A phenylalanine on one of the target's β-strands sat in the middle of this site, where the second and third helices of the starting binder met it. The target was a single-stranded DNA-binding protein from Clostridium, and the binder was a 66-residue minibinder. All complex structures and effects on binding described here were computed, not measured.

Target: MNKIVLLGRLVRDPELRTVESSGKVYTKFTIAVKREYKSSDGERKSDFIPLIMWEKKAEIACEYLKKGDTITLSGRVITKNYEDNEGKRRYFIEVSVDEFRKINMNKKLEEKREV

Starting binder: GLRAELFRILERLIGKKRAEKYFEELIDFAEGAGLSPNMSYDELEAMVANFYVVTLGPEDDAKYHQ

Modelled complex:
């Protein structure tokens, strides 16, 4: 089983991209996930989780999400690696998103609700 | 300082020429992610790695195959 559920905030706008060889569309961006506890300096530090979305999900994300938006998502963890400029092999994780939902944290313009 | 450290980390990952090209974008990313002078070297390195992964990913596939 490989399943992850996250709640976090976009650190910048998603950008739609295309794999040159196949024409597949995708987007990669990072969410900040706050830890539950404060560190010794009194701040709740964040974990930065790189995401990838493919095809229709990528198109929807790029159309409707922007920097600072909060999302919930489910997906699976993918391991990847790259070689740095000094020849050192670096390892990282990325979340392939299966489902996401934007969370409306501000209700000021929620449709005619008693305002 | 902190900017110089971020540049050196980026330079080690992608080389000087590309680091110069992408440095301002890295700074924007880092500020959006909550860059802090309290961050350890490991945290800064993770932040730069995160930027690299999401910015220079599959559209630059040749980098993953070299």
């Amino acid at each position: 089983m490989n399943k992850i559920v996250l709640l976090g905030r976009l650190v910048r706008d998603p950008e739609l991209r295309t794999v040159e060889s196949s024409g597949k569309v995708y987007t990669k961006f990072t969410i900040a996930v706050k830890r539950e506890y404060k560190s010794s300096d009194g701040e709740r530090k964040s974990d930065f989780i790189p995401l990838i979305m493919w095809e229709k999900k990528a198109e929807i994300a790029c159309e409707y999400l922007k920097k600072g938006d909060t999302i919930t998502l489910s997906g699976r963890v993918i391991t990847k690696n790259y070689e740095d400029n000094e020849g050192k092999r670096r390892y990282f994780i990325e979340v392939s998103v299966d489902e996401f939902r934007k969370i409306n944290m501000n209700k000021k313009l929620e449709e005619k609700r008693e305002v | 300082g902190l900017r110089a450290e971020l540049f050196r980390i980026l330079e080690r990952l992608i080389g000087k020429k590309r680091a110069e090209k992408y440095f301002e974008e890295l700074i924007d990313f880092a500020e959006g992610a909550g860059l802090s002078p309290n961050m350890s070297y490991d945290e800064l390195e993770a932040m730069v790695a995160n930027f690299y992964v999401v910015t220079l990913g599959p559209e630059d596939d040749a980098k993953y195959h070299q």

That phenylalanine was the target's F48. Each candidate was made from the best design so far, called the parent, and compared with it.

## G32D/E59V

G32D in helix 2 and E59V in the loop after helix 3 increased predicted affinity. Binder G32 had offered only a backbone hydrogen bond to target R9, whereas the aspartate lay against target V11 and formed salt bridges with R12 and K67. Binder E59 had no steady contact, but valine packed against the target's aromatic Y26 and W54. The pose shifted, bringing binder Y64 onto W54 and separating binder E25 and T55 from target R12. Either mutation could have helped, and both were kept.

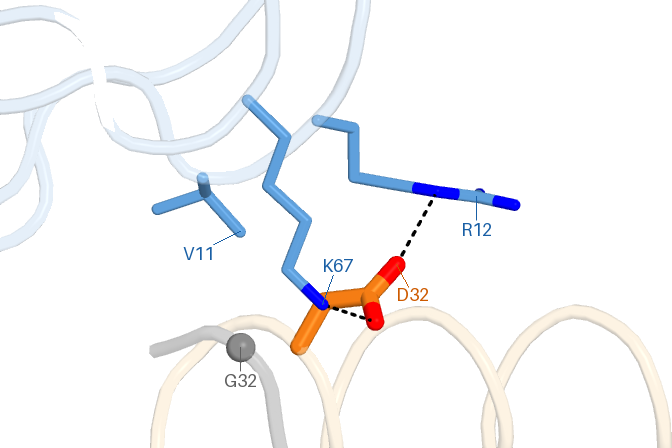
G32D beside target V11, R12 and K67, with the old side chain in gray, the new one in orange and target residues in blue. Throughout, dashed lines are the polar contacts of just the one model drawn; the text follows the consensus of the predictions, so the two can differ.

## E43K/P58K

With E43K in helix 3 and P58K in the loop, the candidate ranked far lower. In the parent, binder E43 formed a salt bridge with target K45, and the backbone of binder P58 hydrogen-bonded to target K80. The candidate could not be placed reliably on the target. Adding lysines near target lysines may have caused repulsion, though neither mutation was tested alone.

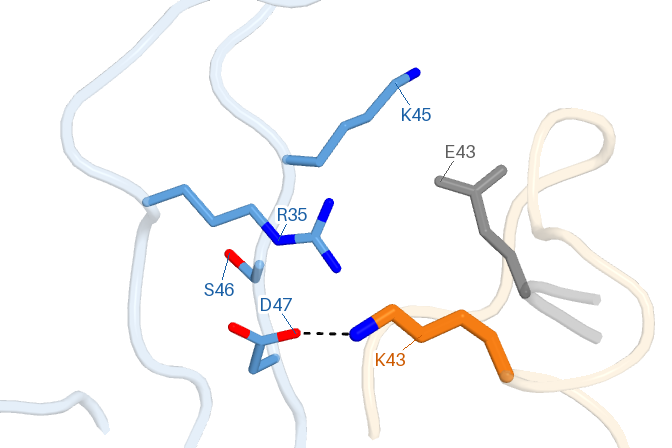
E43K with target R35, K45, S46 and D47.

## A46N

A46N, in helix 3, was expected to give a stronger binder and was carried forward. Neither alanine nor asparagine touched the target consistently in these models, so the contacts left the gain unexplained.

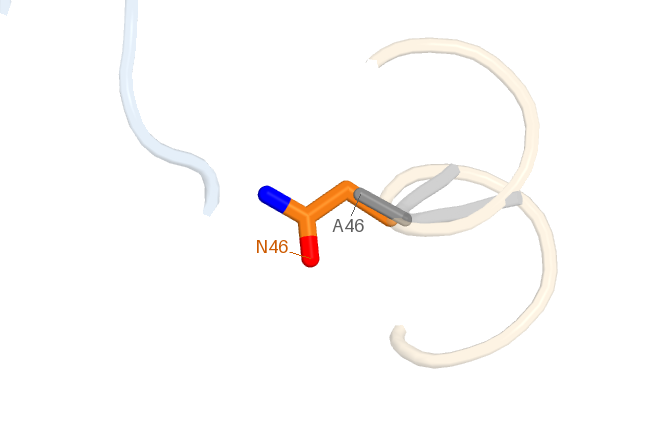
A46N, with no target residue close enough to be drawn.

## N38H/V53Y

Predicted affinity decreased sharply with N38H, in the loop before helix 3, and V53Y, within that helix. Binder position 38 only grazed the target either way. Binder V53 had fitted against target P50, F92 and E94, with a backbone hydrogen bond to K28. Tyrosine retained these and added a hydrogen bond to E94, but binder A49 and Y52 came away from target F92, and P58 lost its bond to target K80. The larger ring may have propped the helix off the sheet.

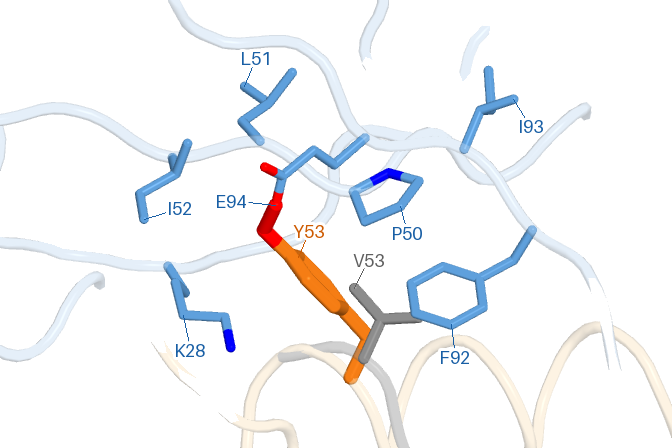
V53Y among target residues including K28, P50, F92 and E94.

## D32G/D61K

Combining D32G in helix 2 with D61K in the loop gave a candidate that ranked far below the parent. Glycine surrendered the salt bridges to target R12 and K67, although binder E25 and T55 regained their hold on R12. Binder D61 had only brushed target V19 and S22, while lysine lay against K24 and W54. Both the lost charge pairing and the new positive charge beside target K24 were plausible costs.

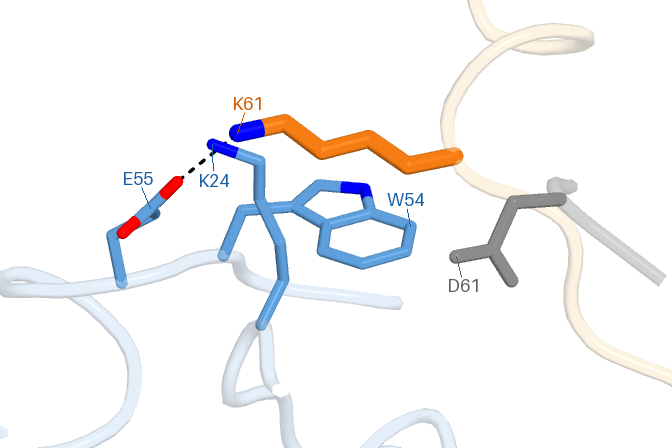
D61K with target K24, W54 and E55, the old binder laid onto the new pose.

## L13S/A33F

L13S in helix 1, paired with A33F in helix 2, was expected to be a much weaker binder. Binder L13 had rested on target Y82 and R90, with a backbone hydrogen bond to N85, and binder A33 had tucked against target V11 and F48. No dependable pose emerged for the candidate. Serine removed hydrophobic surface and phenylalanine probably crowded a tight spot, but their effects could not be separated.

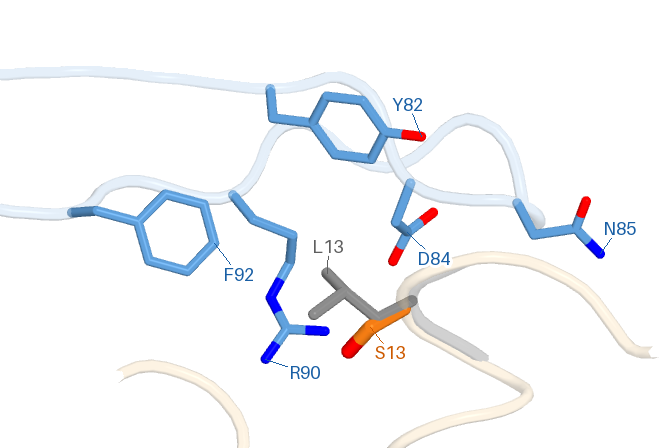
L13S with target Y82, D84, N85, R90 and F92, the variant laid onto the parent's pose.

## G57M

The loop mutation G57M ranked higher and became the parent. Glycine had reached the target only through a backbone hydrogen bond to K28. Methionine laid a flexible, nonpolar side chain against target F92 and K80, which probably accounted for the gain. Nearby, binder V59 picked up target K28, binder D61 packed on target V19, and binder Y64 hydrogen-bonded to target K80 as P58 let go of it.

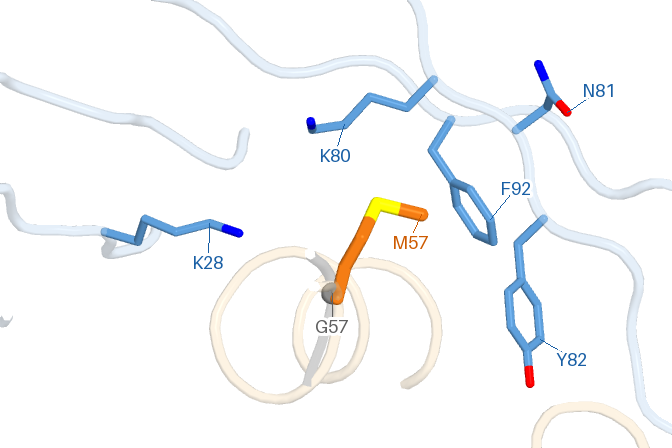
G57M with target K28, K80, N81, Y82 and F92.

## D32G/D61E

Predicted affinity decreased when D32G in helix 2 was joined by D61E in the loop. Glutamate preserved the aspartate's hydrogen bond to target S22, salt bridge with K24 and packing on W54, though not its contact with V19. Glycine again traded the salt bridges to target R12 and K67 for a backbone bond to R9, and binder Y52, V53 and V59 each lost some packing. With position 61 so little altered, losing D32 was the likelier cause.

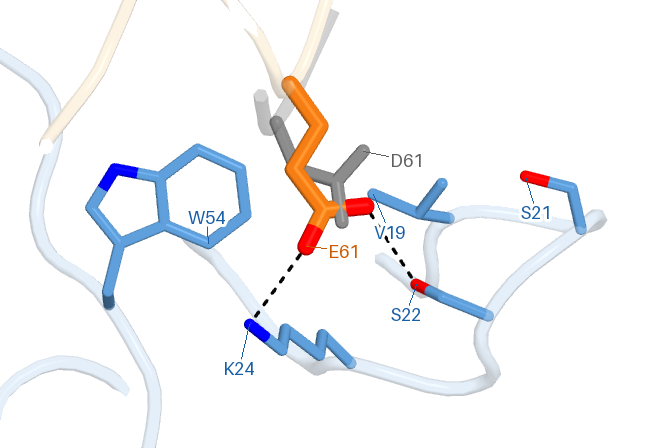
D61E with target V19, S21, S22, K24 and W54.

## N38K

N38K, in the loop before helix 3, left the ranking essentially unchanged, so the parent stayed. The asparagine had no steady partner, and the lysine came only fleetingly near target E43, apparently too little for the opposite charges to matter.

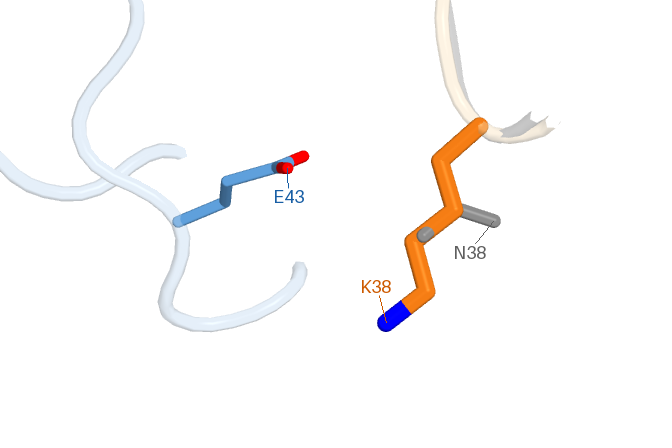
N38K near target E43.

## K21R

Predicted affinity held level with K21R in helix 2, and the mutation was not kept. It exchanged one positive side chain for another at a position where neither engaged the target.

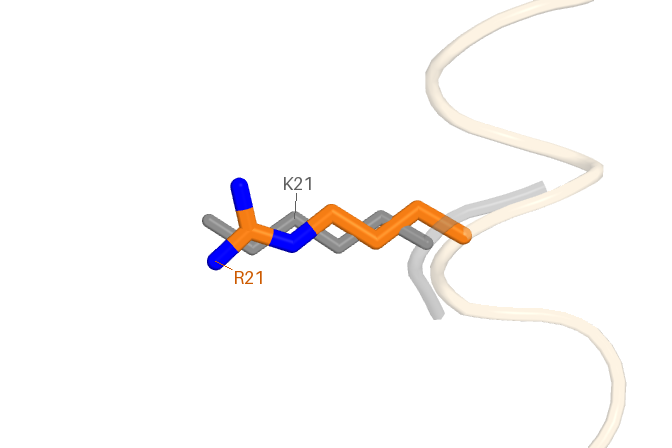
K21R, with no target residue within drawing range.

## E43Q/N50S

Together, E43Q and N50S in helix 3 were expected to make a stronger binder, and both were adopted. Glutamine still lay against target K45, without the salt bridge. Binder N50 had hydrogen-bonded to the backbone of target F48 and packed on F48 and P50. The smaller serine stayed against F48 but bonded to target T30. Binder N46, a helical turn away, now packed on F48 and took over the backbone bond. Serine may have made room for it, although the gain could not be assigned to either mutation.

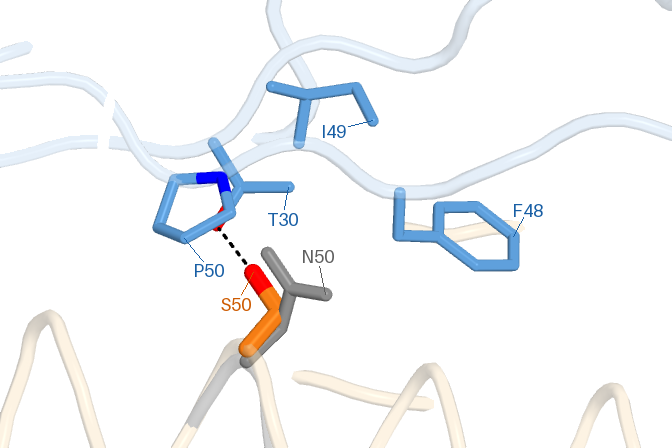
N50S with target T30, F48, I49 and P50.

## D32E/K63T

D32E in helix 2 and K63T in the loop ranked about level with the parent, which was retained. Glutamate kept the salt bridge to target R12, but lost the one to K67 and the packing on V11. Threonine gave up the lysine's contact with target I78 and its hydrogen bond to the T79 backbone. Those contacts seemed dispensable as long as an acid still faced target R12.

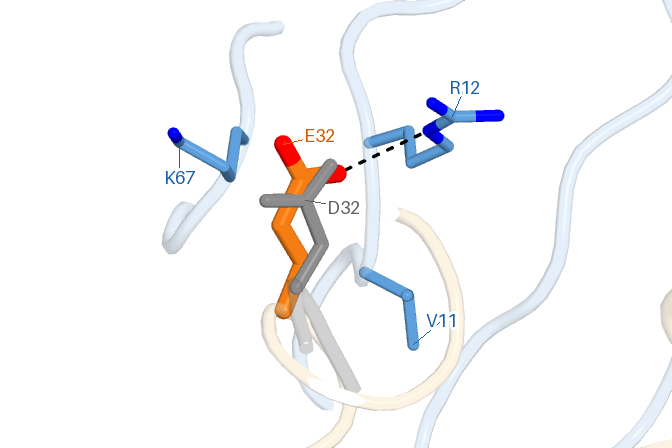
D32E with target V11, R12 and K67.

## A49R/D61I

There was no clear change in predicted affinity from A49R in helix 3 with D61I in the loop, and neither was carried forward. Arginine kept the alanine's contact with target F92 and hydrogen-bonded to the Y91 backbone, but brought its charge close to target R90. Binder R12 and L13 lost their contacts with target E86 and N85, respectively. Isoleucine packed on target V19, K24 and W54 as aspartate had, without the bond to S22. Gains and losses may have cancelled.

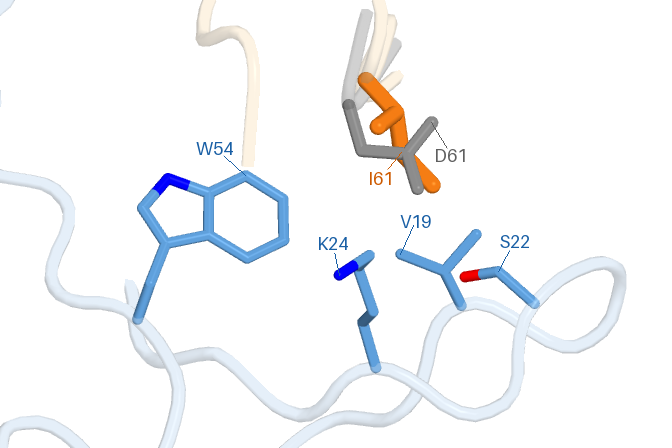
D61I with target V19, S22, K24 and W54.

## E25N/A49S

The candidate carrying E25N in helix 2 and A49S in helix 3 ranked much the same as the parent and did not replace it. Binder E25 had only skimmed target R12, whereas asparagine hydrogen-bonded to it through both backbone and side chain. Serine sat on target F92 as alanine had. The added bonds brought no evident benefit, perhaps because binder D32 already engaged that arginine.

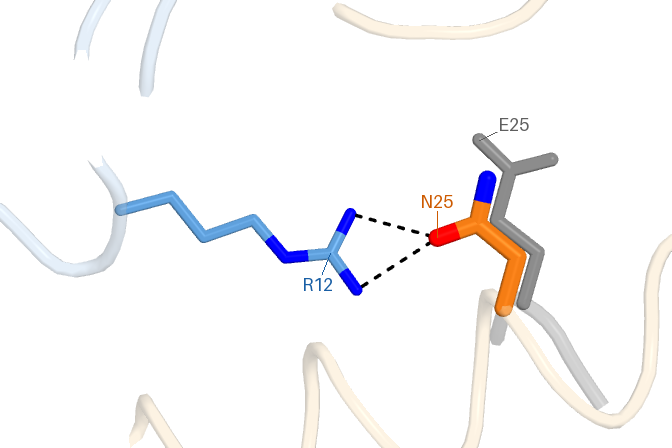
E25N beside target R12.

## M47Q

M47Q, in helix 3, was expected to be a weaker binder. Both side chains packed on target F48, and binder M39 joined in after the mutation. The difference was probably chemical: methionine's nonpolar thioether suits an aromatic face, whereas glutamine's amide is costly to shield from water.

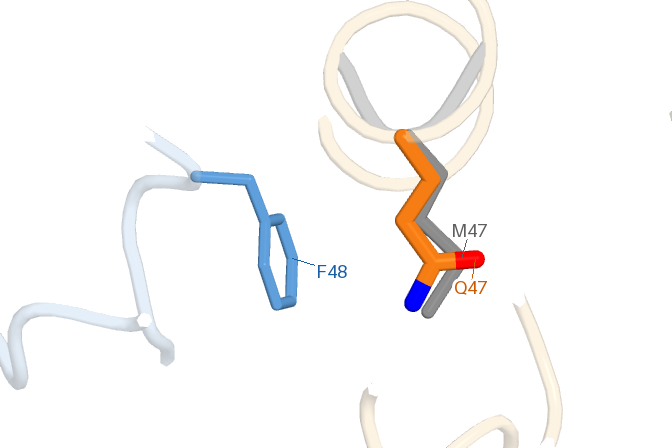
M47Q against target F48.

## A33M

A33M in helix 2 brought a large decrease in predicted affinity. Alanine had fitted against both target V11 and F48, but methionine touched only F48. Binder F29 lost target V11 and T30, and binder D32 also lost V11. The longer side chain apparently pushed helix 2 away from the sheet, consistent with the earlier result for L13S/A33F.

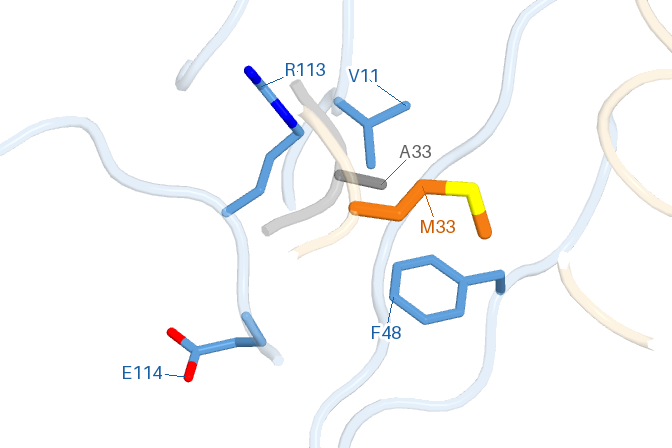
A33M with target V11, F48, R113 and E114.

## What the predictions favor

The best design carried G32D/E43Q/A46N/N50S/G57M/E59V. It ranked far higher than the starting binder, and its interface was modelled with confidence.

Final binder: GLRAELFRILERLIGKKRAEKYFEELIDFAEDAGLSPNMSYDQLENMVASFYVVTLMPVDDAKYHQ

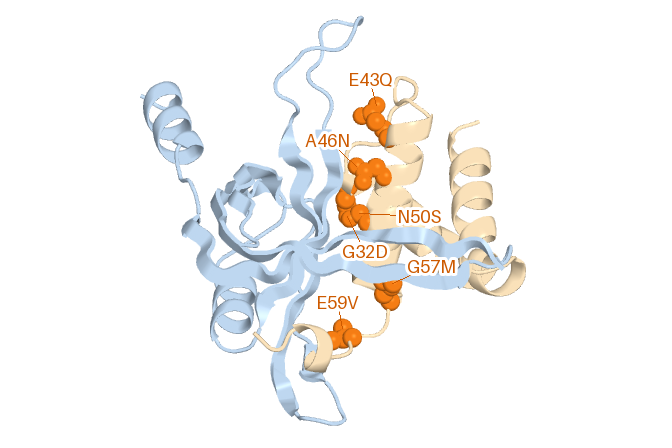
The whole final complex, with the target in pale blue, the binder in pale orange and side chains that differ from the start as orange spheres.

The predictions favored a close fit around target F48 and V11. Single mutations supported a small side chain at binder position 33, nonpolar methionine at 47 and asparagine at 46. In the final model, N46 bonded to the F48 backbone, binder S50 bonded to target T30, and binder F29 covered target V11, R12 and T30. Beside this patch, target R12 appeared to want an acid at binder position 32, either aspartate or glutamate.

Across the sheet, the favored design placed mostly nonpolar side chains on the target: L13 and Y52 at target F92, V53 and V54 at target P50, M57 at target K80, and V59 and Y64 at target W54. Of these, only M57 had its benefit shown in isolation. Binder positions 21, 25, 38, 49 and 63 tolerated the substitutions that left the ranking level, and 61 accepted isoleucine.

The clearest predicted liabilities were bulk at binder position 33 and a polar amide at 47. Paired mutations also argued, less directly, against glycine at 32, serine at 13, a large ring at 53, and lysines at 43, 58 or 61, near the target's own lysines.